# Substitutions in a nanobody against an ArsR-type helix-turn-helix protein

The surface this nanobody covers is a patch of helices, strands and loops on an HTH arsR-type domain-containing protein from Campylobacterales. Every structure and every verdict on binding here is computed, not measured.

Target sequence: MEKTKIQPKDYLRAISALNDETRVLILRFLQEYGESCVCDLELSLGMLQSRLSRHLKILMEAGYLEKERKGVWSHYYIAPQDWFREKALENIKMVDVKIPPQQKACPS

Starting nanobody: QVQLQESGGGLVQAGGSLRLSCAASGSSIRDYLAGWYRQAPGKQREFVAISFRGVANYAGSVKGRFTISRDNAKNTVYLQMNSLEPEDTAVYYCNVRQDDDEYWGQGTQVTVSA

Predicted complex (target, then binder):
């Protein structure tokens, strides 16, 4: 990725998405285990479905995640849209978070 | 379309057990994530248990006491509740979902007396 300057509105959107303990946990989970279906995320993180879906949407719109539908389930994965977000994700690895064990039930 | 009907709630003494059932009609729920949630008066609805394809997860407050299961031939989800405590008193709701499709039951009351 090329190093380019980030616009103020885009910077604030990128940083605001990280200002939440649950979204940090989701990012760290995906960094640890890779692409995960939404069912496995729900099973592993044990959170209310509507809450999880809201957080995933925020992270996608902020440029940290992408989604691909495989069968009846959506899969999410880390996909920073620029250098700034790539570095922000590296910084997230420094946060002391207890990452739960992965639970896998979705068909591949 | 899926319709969910919970049953099995009631009044029980602390330390007792109840088994909740969630019968689904309309379509098979085999490929749905199934869950149980509860809401006590004046509180937000909280997660209890979820299950899909033989994998389950539980809220910390119920782990070891509650067991979610399902019988796909009967299109039914169960919650076995053991060692009940007064803090378990709530309306219990069944939920099934896939991505965009989500269905809720009307709830069944569980009351645990001291």
């Amino acid at each position: 990725m090329e190093k380019t300057k980030i616009q103020p509105k885009d910077y604030l959107r990128a940083i605001s998405a990280l200002n939440d303990e649950t979204r940090v946990l989701i990012l760290r989970f995906l960094q640890e285990y890779g692409e995960s279906c939404v069912c496995d995320l729900e099973l592993s993180l044990g959170m209310l479905q509507s809450r999880l879906s809201r957080h995933l949407k925020i992270l996608m719109e902020a440029g940290y995640l992408e989604k691909e539908r495989k069968g009846v389930w959506s899969h999410y994965y880390i996909a920073p849209q620029d250098w700034f977000r790539e570095k922000a994700l590296e910084n997230i690895k420094m946060v002391d978070v207890k990452i739960p064990p992965q639970q896998k039930a979705c068909p591949s | 379309q899926v319709q969910l009907q919970e049953s099995g709630g009631g009044l029980v003494q602390a330390g007792g057990s109840l088994r909740l059932s969630c019968a689904a009609s309309g379509s098979s729920i085999r490929d749905y994530l199934a869950g149980w949630y509860r809401q006590a008066p004046g509180k937000q609805r909280e997660f209890v248990a979820i299950s899909f394809r033989g994998v389950a997860n539980y809220a910390g407050s119920v782990k070891g006491r509650f067991t979610i299961s399902r019988d796909n031939a009967k299109n039914t989800v169960y919650l076995q509740m053991n060692s009940l405590e007064p803090e378990d008193t709530a309306v219990y709701y069944c939920n099934v979902r896939q991505d965009d499709d989500e269905y809720w039951g009307q709830g069944t009351q569980v009351t645990v007396s001291a």

Numbering is sequential along each chain, with no antibody scheme. Each mutant is built on the running best and compared with it. That is initially the starting nanobody, which has no reliably modelled pose.

## Asp31Met + Glu102His

What does replacing acids in the binder's CDR1 and CDR3 with methionine and histidine do?

Prediction: The mutant ranks worse. Neither it nor the start docks reliably, so contacts cannot say why.

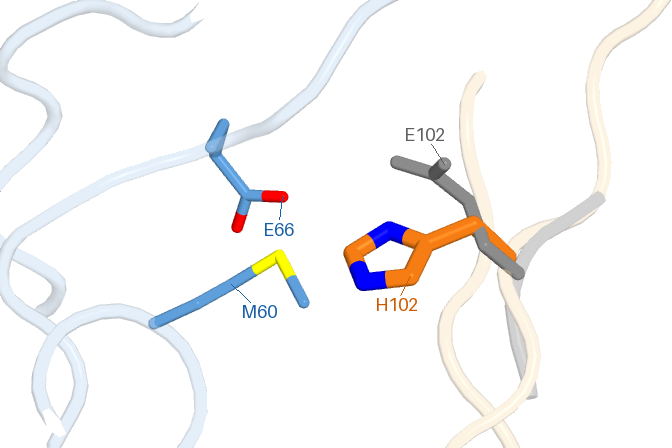
Glu102His near target Met60 and Glu66, with the old binder overlaid on the new pose; old side chains are gray, new ones orange and target residues blue. Only one of the repeated predictions is pictured each time, with dashes for its possible hydrogen bonds; the text counts only contacts that most of the models share.

## Ile50Asn + Ser51Val + Phe52Trp

How does CDR2 fare with asparagine, valine and tryptophan in a row?

Prediction: The combination is inferior by the score. The pose remains uncertain, leaving the cause unknown.

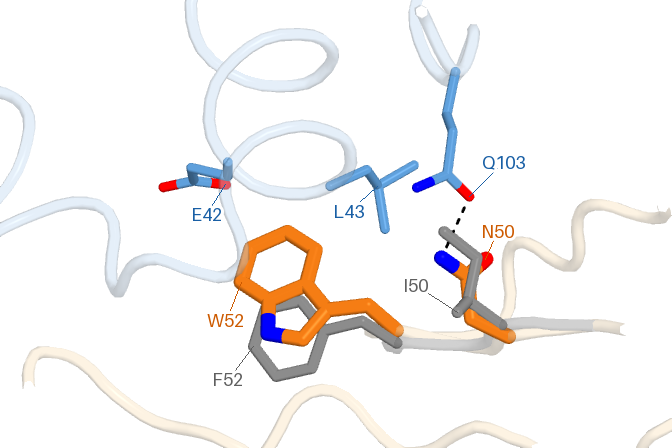
Phe52Trp and Ile50Asn with target Glu42, Leu43 and Gln103, the old binder overlaid on the new pose.

## Phe52Gln + Glu102Asn

What about polar amides at binder positions 52 and 102?

Prediction: Predicted affinity falls. There is still no dependable interface to interpret.

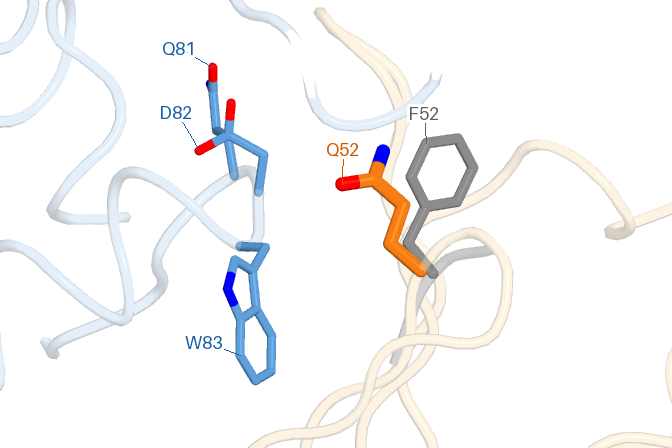
Phe52Gln with target Gln81, Asp82 and Trp83, the old binder overlaid on the new pose.

## Ile50Leu + Phe52Gln

What if Gln52 is paired with leucine at 50?

Prediction: This pair is predicted to be harmful. No settled pose emerges, and the start remains the running best.

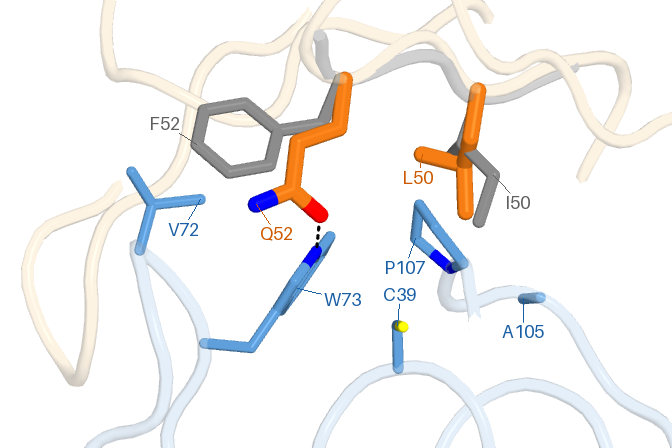
Phe52Gln and Ile50Leu with target Cys39, Trp73 and Ala105, the old binder overlaid on the new pose.

## Asp31Gly + Phe52Met + Asp99Glu

What follows from glycine in CDR1, methionine in CDR2 and a longer acid in CDR3?

Prediction: The mutant ranks better and becomes the running best. A defined pose appears. Binder Met52 rests against target Cys39, Trp73 and Ala105, while Gly31 only grazes Trp73. Binder Glu99 lies against target Trp73 and Ser74, hydrogen bonding to both the side chain and backbone of Ser74. Methionine's flexibility and glutamate's extra reach may suit these sites, but their shares cannot be separated.

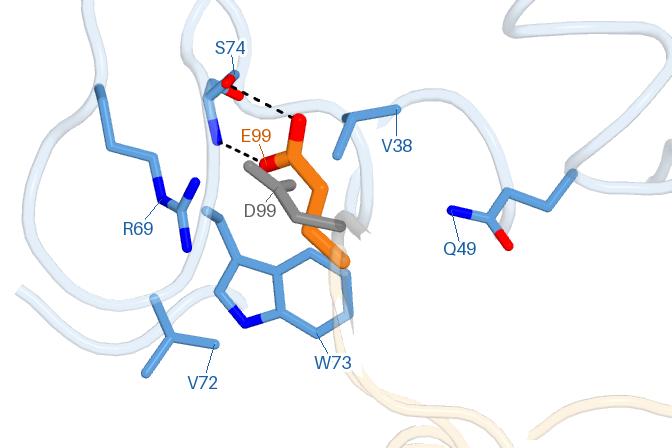
Asp99Glu with target Arg69, Trp73 and Ser74.

## Ser51Phe + Asn57Asp + Arg97Tyr

How does the binder take aromatic rings at 51 and 97 with an acid at 57?

Prediction: Predicted binding is far weaker. Previously, binder Ser51 brushed target Leu43, Asn57 hydrogen bonded to the Leu43 backbone, and Arg97 made a salt bridge with Glu42 and a hydrogen bond to Gln49. The pose becomes unreliable, and any of the substitutions could be responsible.

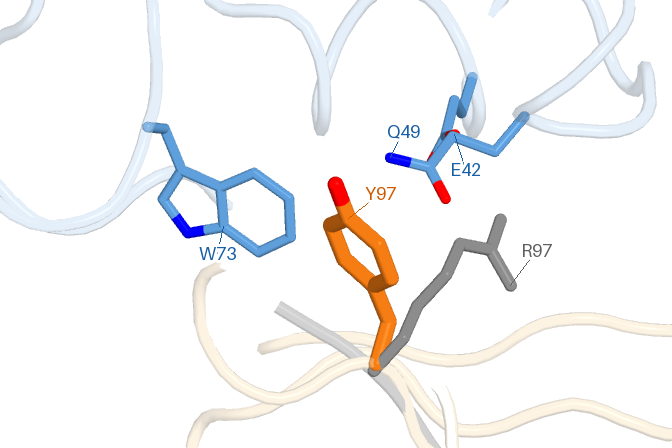
Arg97Tyr with target Glu42, Gln49 and Trp73, overlaid on the earlier pose.

## Met52Ile + Asn57Asp

What happens when Asp57 comes with a branched side chain at 52?

Prediction: The mutant ranks far worse. With no clear pose, binder Met52's hydrophobic contacts and Asn57's bond to target Leu43 are no longer seen. Aspartate lacks asparagine's hydrogen-bond donor, a plausible problem beside a backbone carbonyl, though isoleucine may also fit poorly.

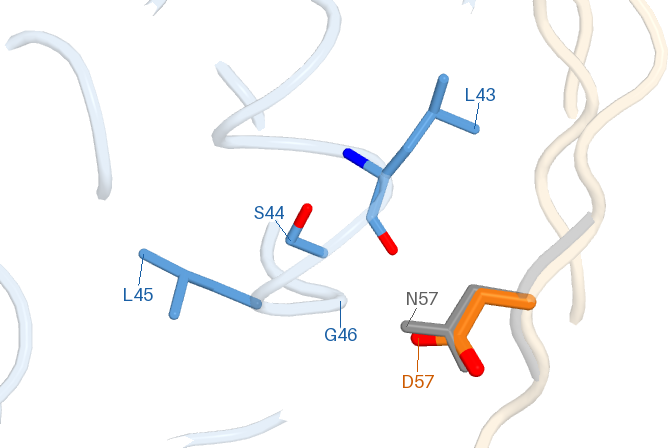
Asn57Asp with target Leu43, Ser44 and Gly46, overlaid on the earlier pose.

## Leu33Phe + Asn57Phe

What does phenylalanine do at both 33 and 57?

Prediction: Predicted affinity falls steeply. Binder Leu33 sat against target Glu42 and Leu43, where a ring might be crowded. Phe57, like Asp57, has no side-chain donor for the Leu43 backbone. Either could explain why the pose dissolves.

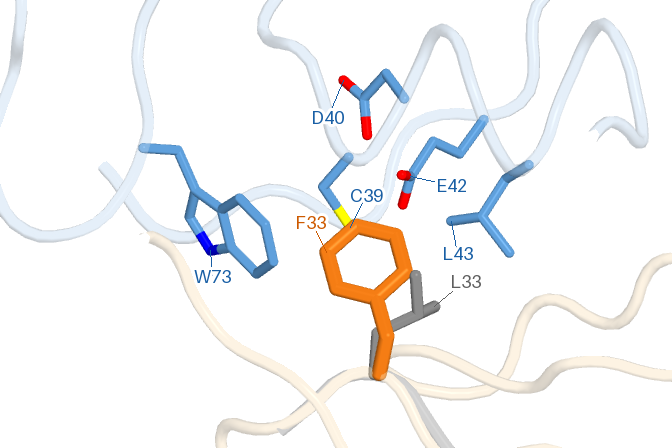
Leu33Phe with target Cys39, Glu42 and Leu43, overlaid on the earlier pose.

## Gln98Tyr

What is the effect of tyrosine alone at 98 in CDR3?

Prediction: The substitution is predicted to be harmful. Binder Gln98 lay against target Val72 and Trp73, whereas the mutant has no trustworthy pose. A rigid ring may fit there less readily than a slim, flexible chain.

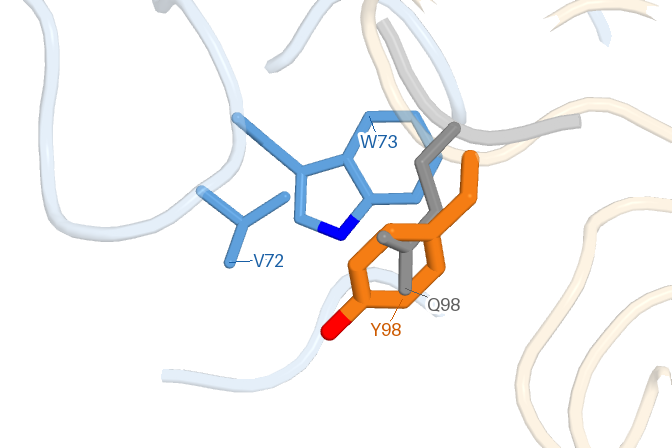
Gln98Tyr with target Val72 and Trp73.

## Arg97Ala

What comes of trimming the binder's Arg97 to alanine?

Prediction: Predicted affinity rises, and Ala97 is carried forward. The salt bridge to target Glu42 and the side-chain hydrogen bond to Gln49 go, but alanine still touches Gln49. The backbones of binder Gln98 and Glu99 now hydrogen bond to Gln49, and framework Trp104 meets target Leu48. The smaller residue probably lets CDR3 settle more snugly.

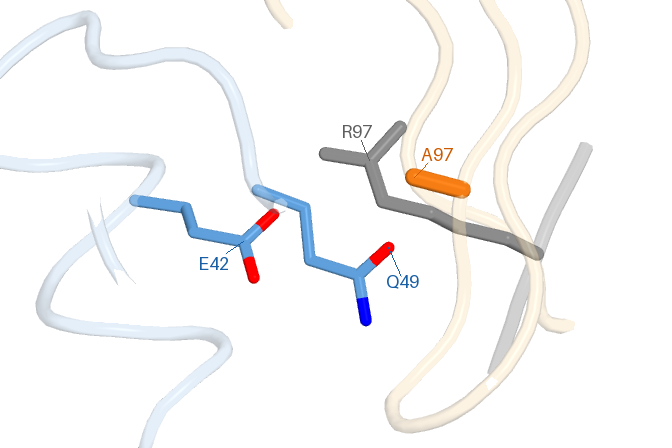
Arg97Ala with target Glu42 and Gln49.

## Ile50Leu + Ser51His + Glu102Val

How do leucine and histidine in CDR2 combine with valine in CDR3?

Prediction: The mutant is far inferior by the score. Binder Ile50 had contacted target Glu42 and Leu43, Ser51 had skimmed Leu43, and Glu102 had hydrogen bonded to Ser50. Valine's side chain cannot make that bond, but the loss of a clear pose cannot be pinned on one substitution.

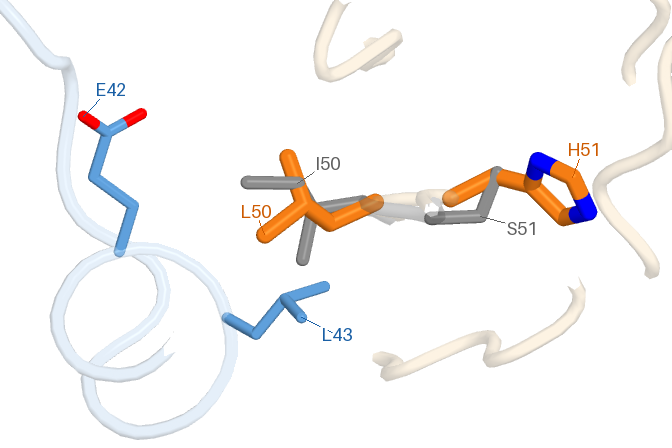
Ile50Leu and Ser51His with target Glu42 and Leu43, overlaid on the earlier pose.

## Ile50Leu + Gly54Asp + Glu102Val

What if Leu50 and Val102 are joined by aspartate at 54?

Prediction: Predicted binding is much weaker. Docking again becomes uncertain. Binder Gly54 had no lasting target contact, so suspicion falls on the substitutions shared with the previous mutant, Ile50Leu and Glu102Val.

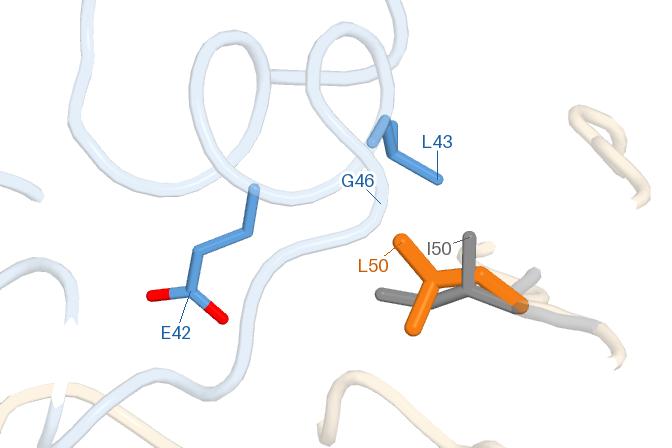
Ile50Leu with target Glu42, Leu43 and Gly46, overlaid on the earlier pose.

## Ala97Arg + Glu102Asp

What does arginine at 97 do alongside a shorter acid at 102?

Prediction: The mutant ranks worse. Binder Arg97 regains its salt bridge with target Glu42 and touches Val38 and Gln49, while Asp102 leans on Gln49 instead of bonding to Ser50. The pose shifts, costing binder Gln98 its backbone bond to Gln49, Ile50 its contact with Glu42, and Arg53 its contact with Ala105. The salt bridge apparently does not repay this disruption.

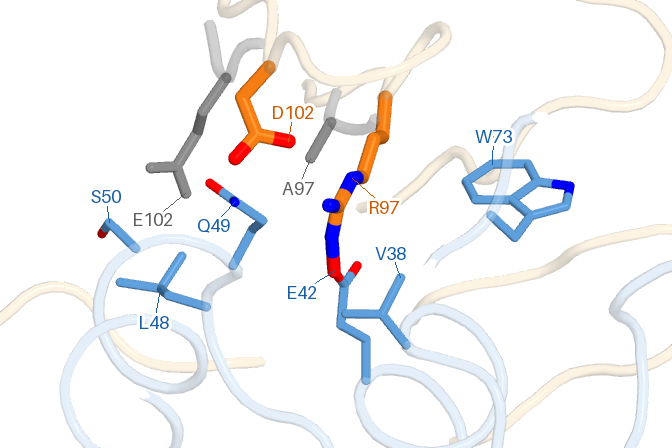
Ala97Arg and Glu102Asp with target Glu42, Gln49 and Ser50.

## Ile50Leu + Ser51His + Ala56Ser

How do Leu50 and His51 fare with serine at 56?

Prediction: The set is predicted to be helpful and joins the running best. Binder Leu50 contacts target Leu43 and Gly46, where isoleucine contacted Glu42 and Leu43, perhaps a better setting for a nonpolar chain. His51 and Ser56, like their predecessors, merely graze target Leu43 and Gln103 respectively, and binder Leu33 loses contact with Cys39. No single substitution earns the credit, but the result suggests Val102 was the liability in the mutants carrying it.

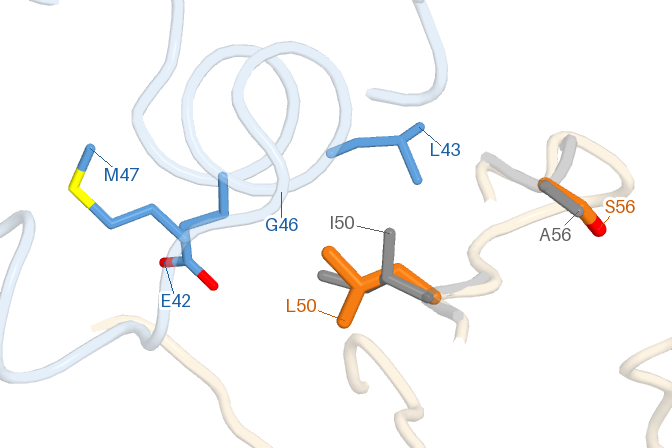
Ile50Leu and Ala56Ser with target Glu42, Leu43 and Gly46.

## Leu33Tyr + Gln98Trp + Glu99Trp

What do large aromatic residues do at 33, 98 and 99?

Prediction: Predicted affinity falls sharply. Binder Leu33 had touched target Glu42, Gln98 had touched Val72 and Trp73, and Glu99 had hydrogen bonded to Ser74 and, through its backbone, Gln49. No reliable pose survives. Crowding is plausible, as with the earlier rings at 33 and 98, and so is the loss of glutamate's bonds.

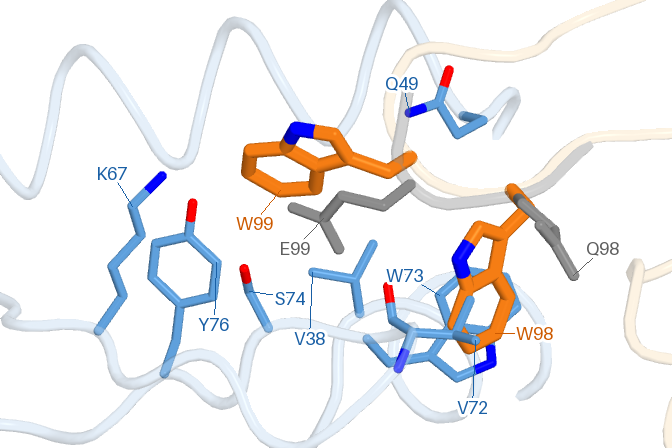
Glu99Trp and Gln98Trp with target Val72, Trp73 and Ser74, overlaid on the earlier pose.

## Glu102Asp

What does shortening the acid at 102 do by itself?

Prediction: The substitution is predicted to be harmless, ranking about level, and Glu102 stays. In this background glutamate only brushes target Leu48, Gln49 and Ser50, and aspartate brushes Gln49. This points to arginine as the likelier problem in Ala97Arg + Glu102Asp.

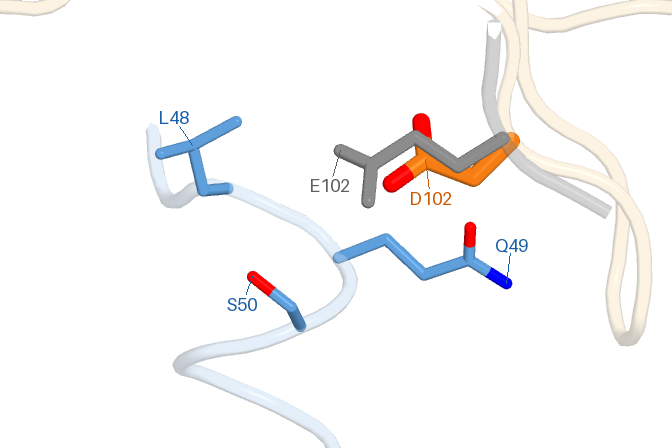
Glu102Asp with target Leu48, Gln49 and Ser50.

## Gly54Asp + Asp100Pro

What happens with aspartate at 54 in CDR2 and proline at 100 in CDR3?

Prediction: The mutant is superior by the score, and both substitutions are kept. Binder position 54 still makes no lasting target contact. Pro100 gives up aspartate's salt bridge with target Arg69 and lightly touches Gln49. Binder Asp101 gains a backbone hydrogen bond to Gln49 and Leu33 regains Cys39, while Glu99 loses its packing against Ser74 but keeps its hydrogen bonds. Proline may stiffen the loop usefully, though it is not tested alone.

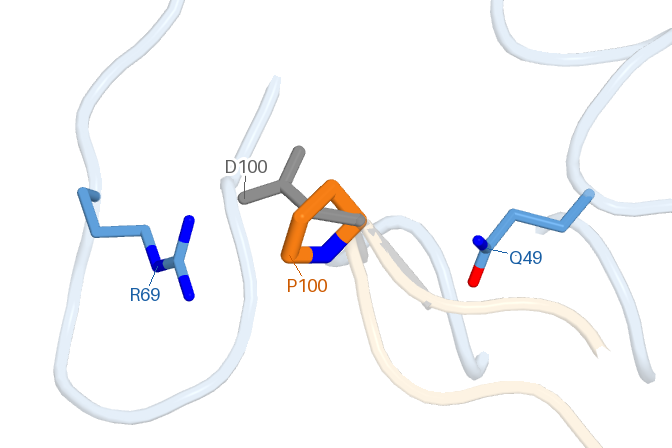
Asp100Pro with target Gln49 and Arg69.

## What this target wants from a binder

The overall best carries Asp31Gly + Ile50Leu + Ser51His + Phe52Met + Gly54Asp + Ala56Ser + Arg97Ala + Asp99Glu + Asp100Pro. It ranks far better than the start, with a confidently modelled interface.

Final nanobody: QVQLQESGGGLVQAGGSLRLSCAASGSSIRGYLAGWYRQAPGKQREFVALHMRDVSNYAGSVKGRFTISRDNAKNTVYLQMNSLEPEDTAVYYCNVAQEPDEYWGQGTQVTVSA

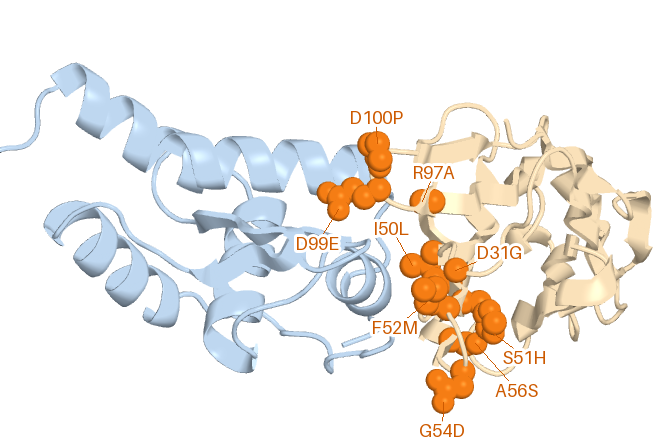
The whole final complex, target pale blue and binder pale orange, with side chains that differ from the start as orange spheres.

The predictions favor nonaromatic hydrophobic residues around target Cys39, Leu43, Gly46 and Ala105, supplied by binder Leu33, Leu50, Met52 and Val55. Binder Asn57 and Arg53 add hydrogen bonds to the backbones of target Leu43 and Ala105. Framework Tyr37 and Trp104 cover target Leu48, and Phe47 covers Gly46.

In CDR3, they favor a small residue at 97, a slim glutamine at 98 against target Val72 and Trp73, and glutamate at 99 to bond with Ser74. The backbones of binder Glu99 and Asp101 bond to target Gln49. An acid suits 102, near target Ser50, with either length tolerated.

The predictions argue against arginine at 97 and tyrosine at 98. On evidence from combined substitutions only, they also disfavor rings at 33, tryptophan at 98 or 99, replacing Asn57, and valine at 102. Salt bridges to target Glu42 and Arg69 appear dispensable, since the better-ranked designs trade them for backbone hydrogen bonds to Gln49.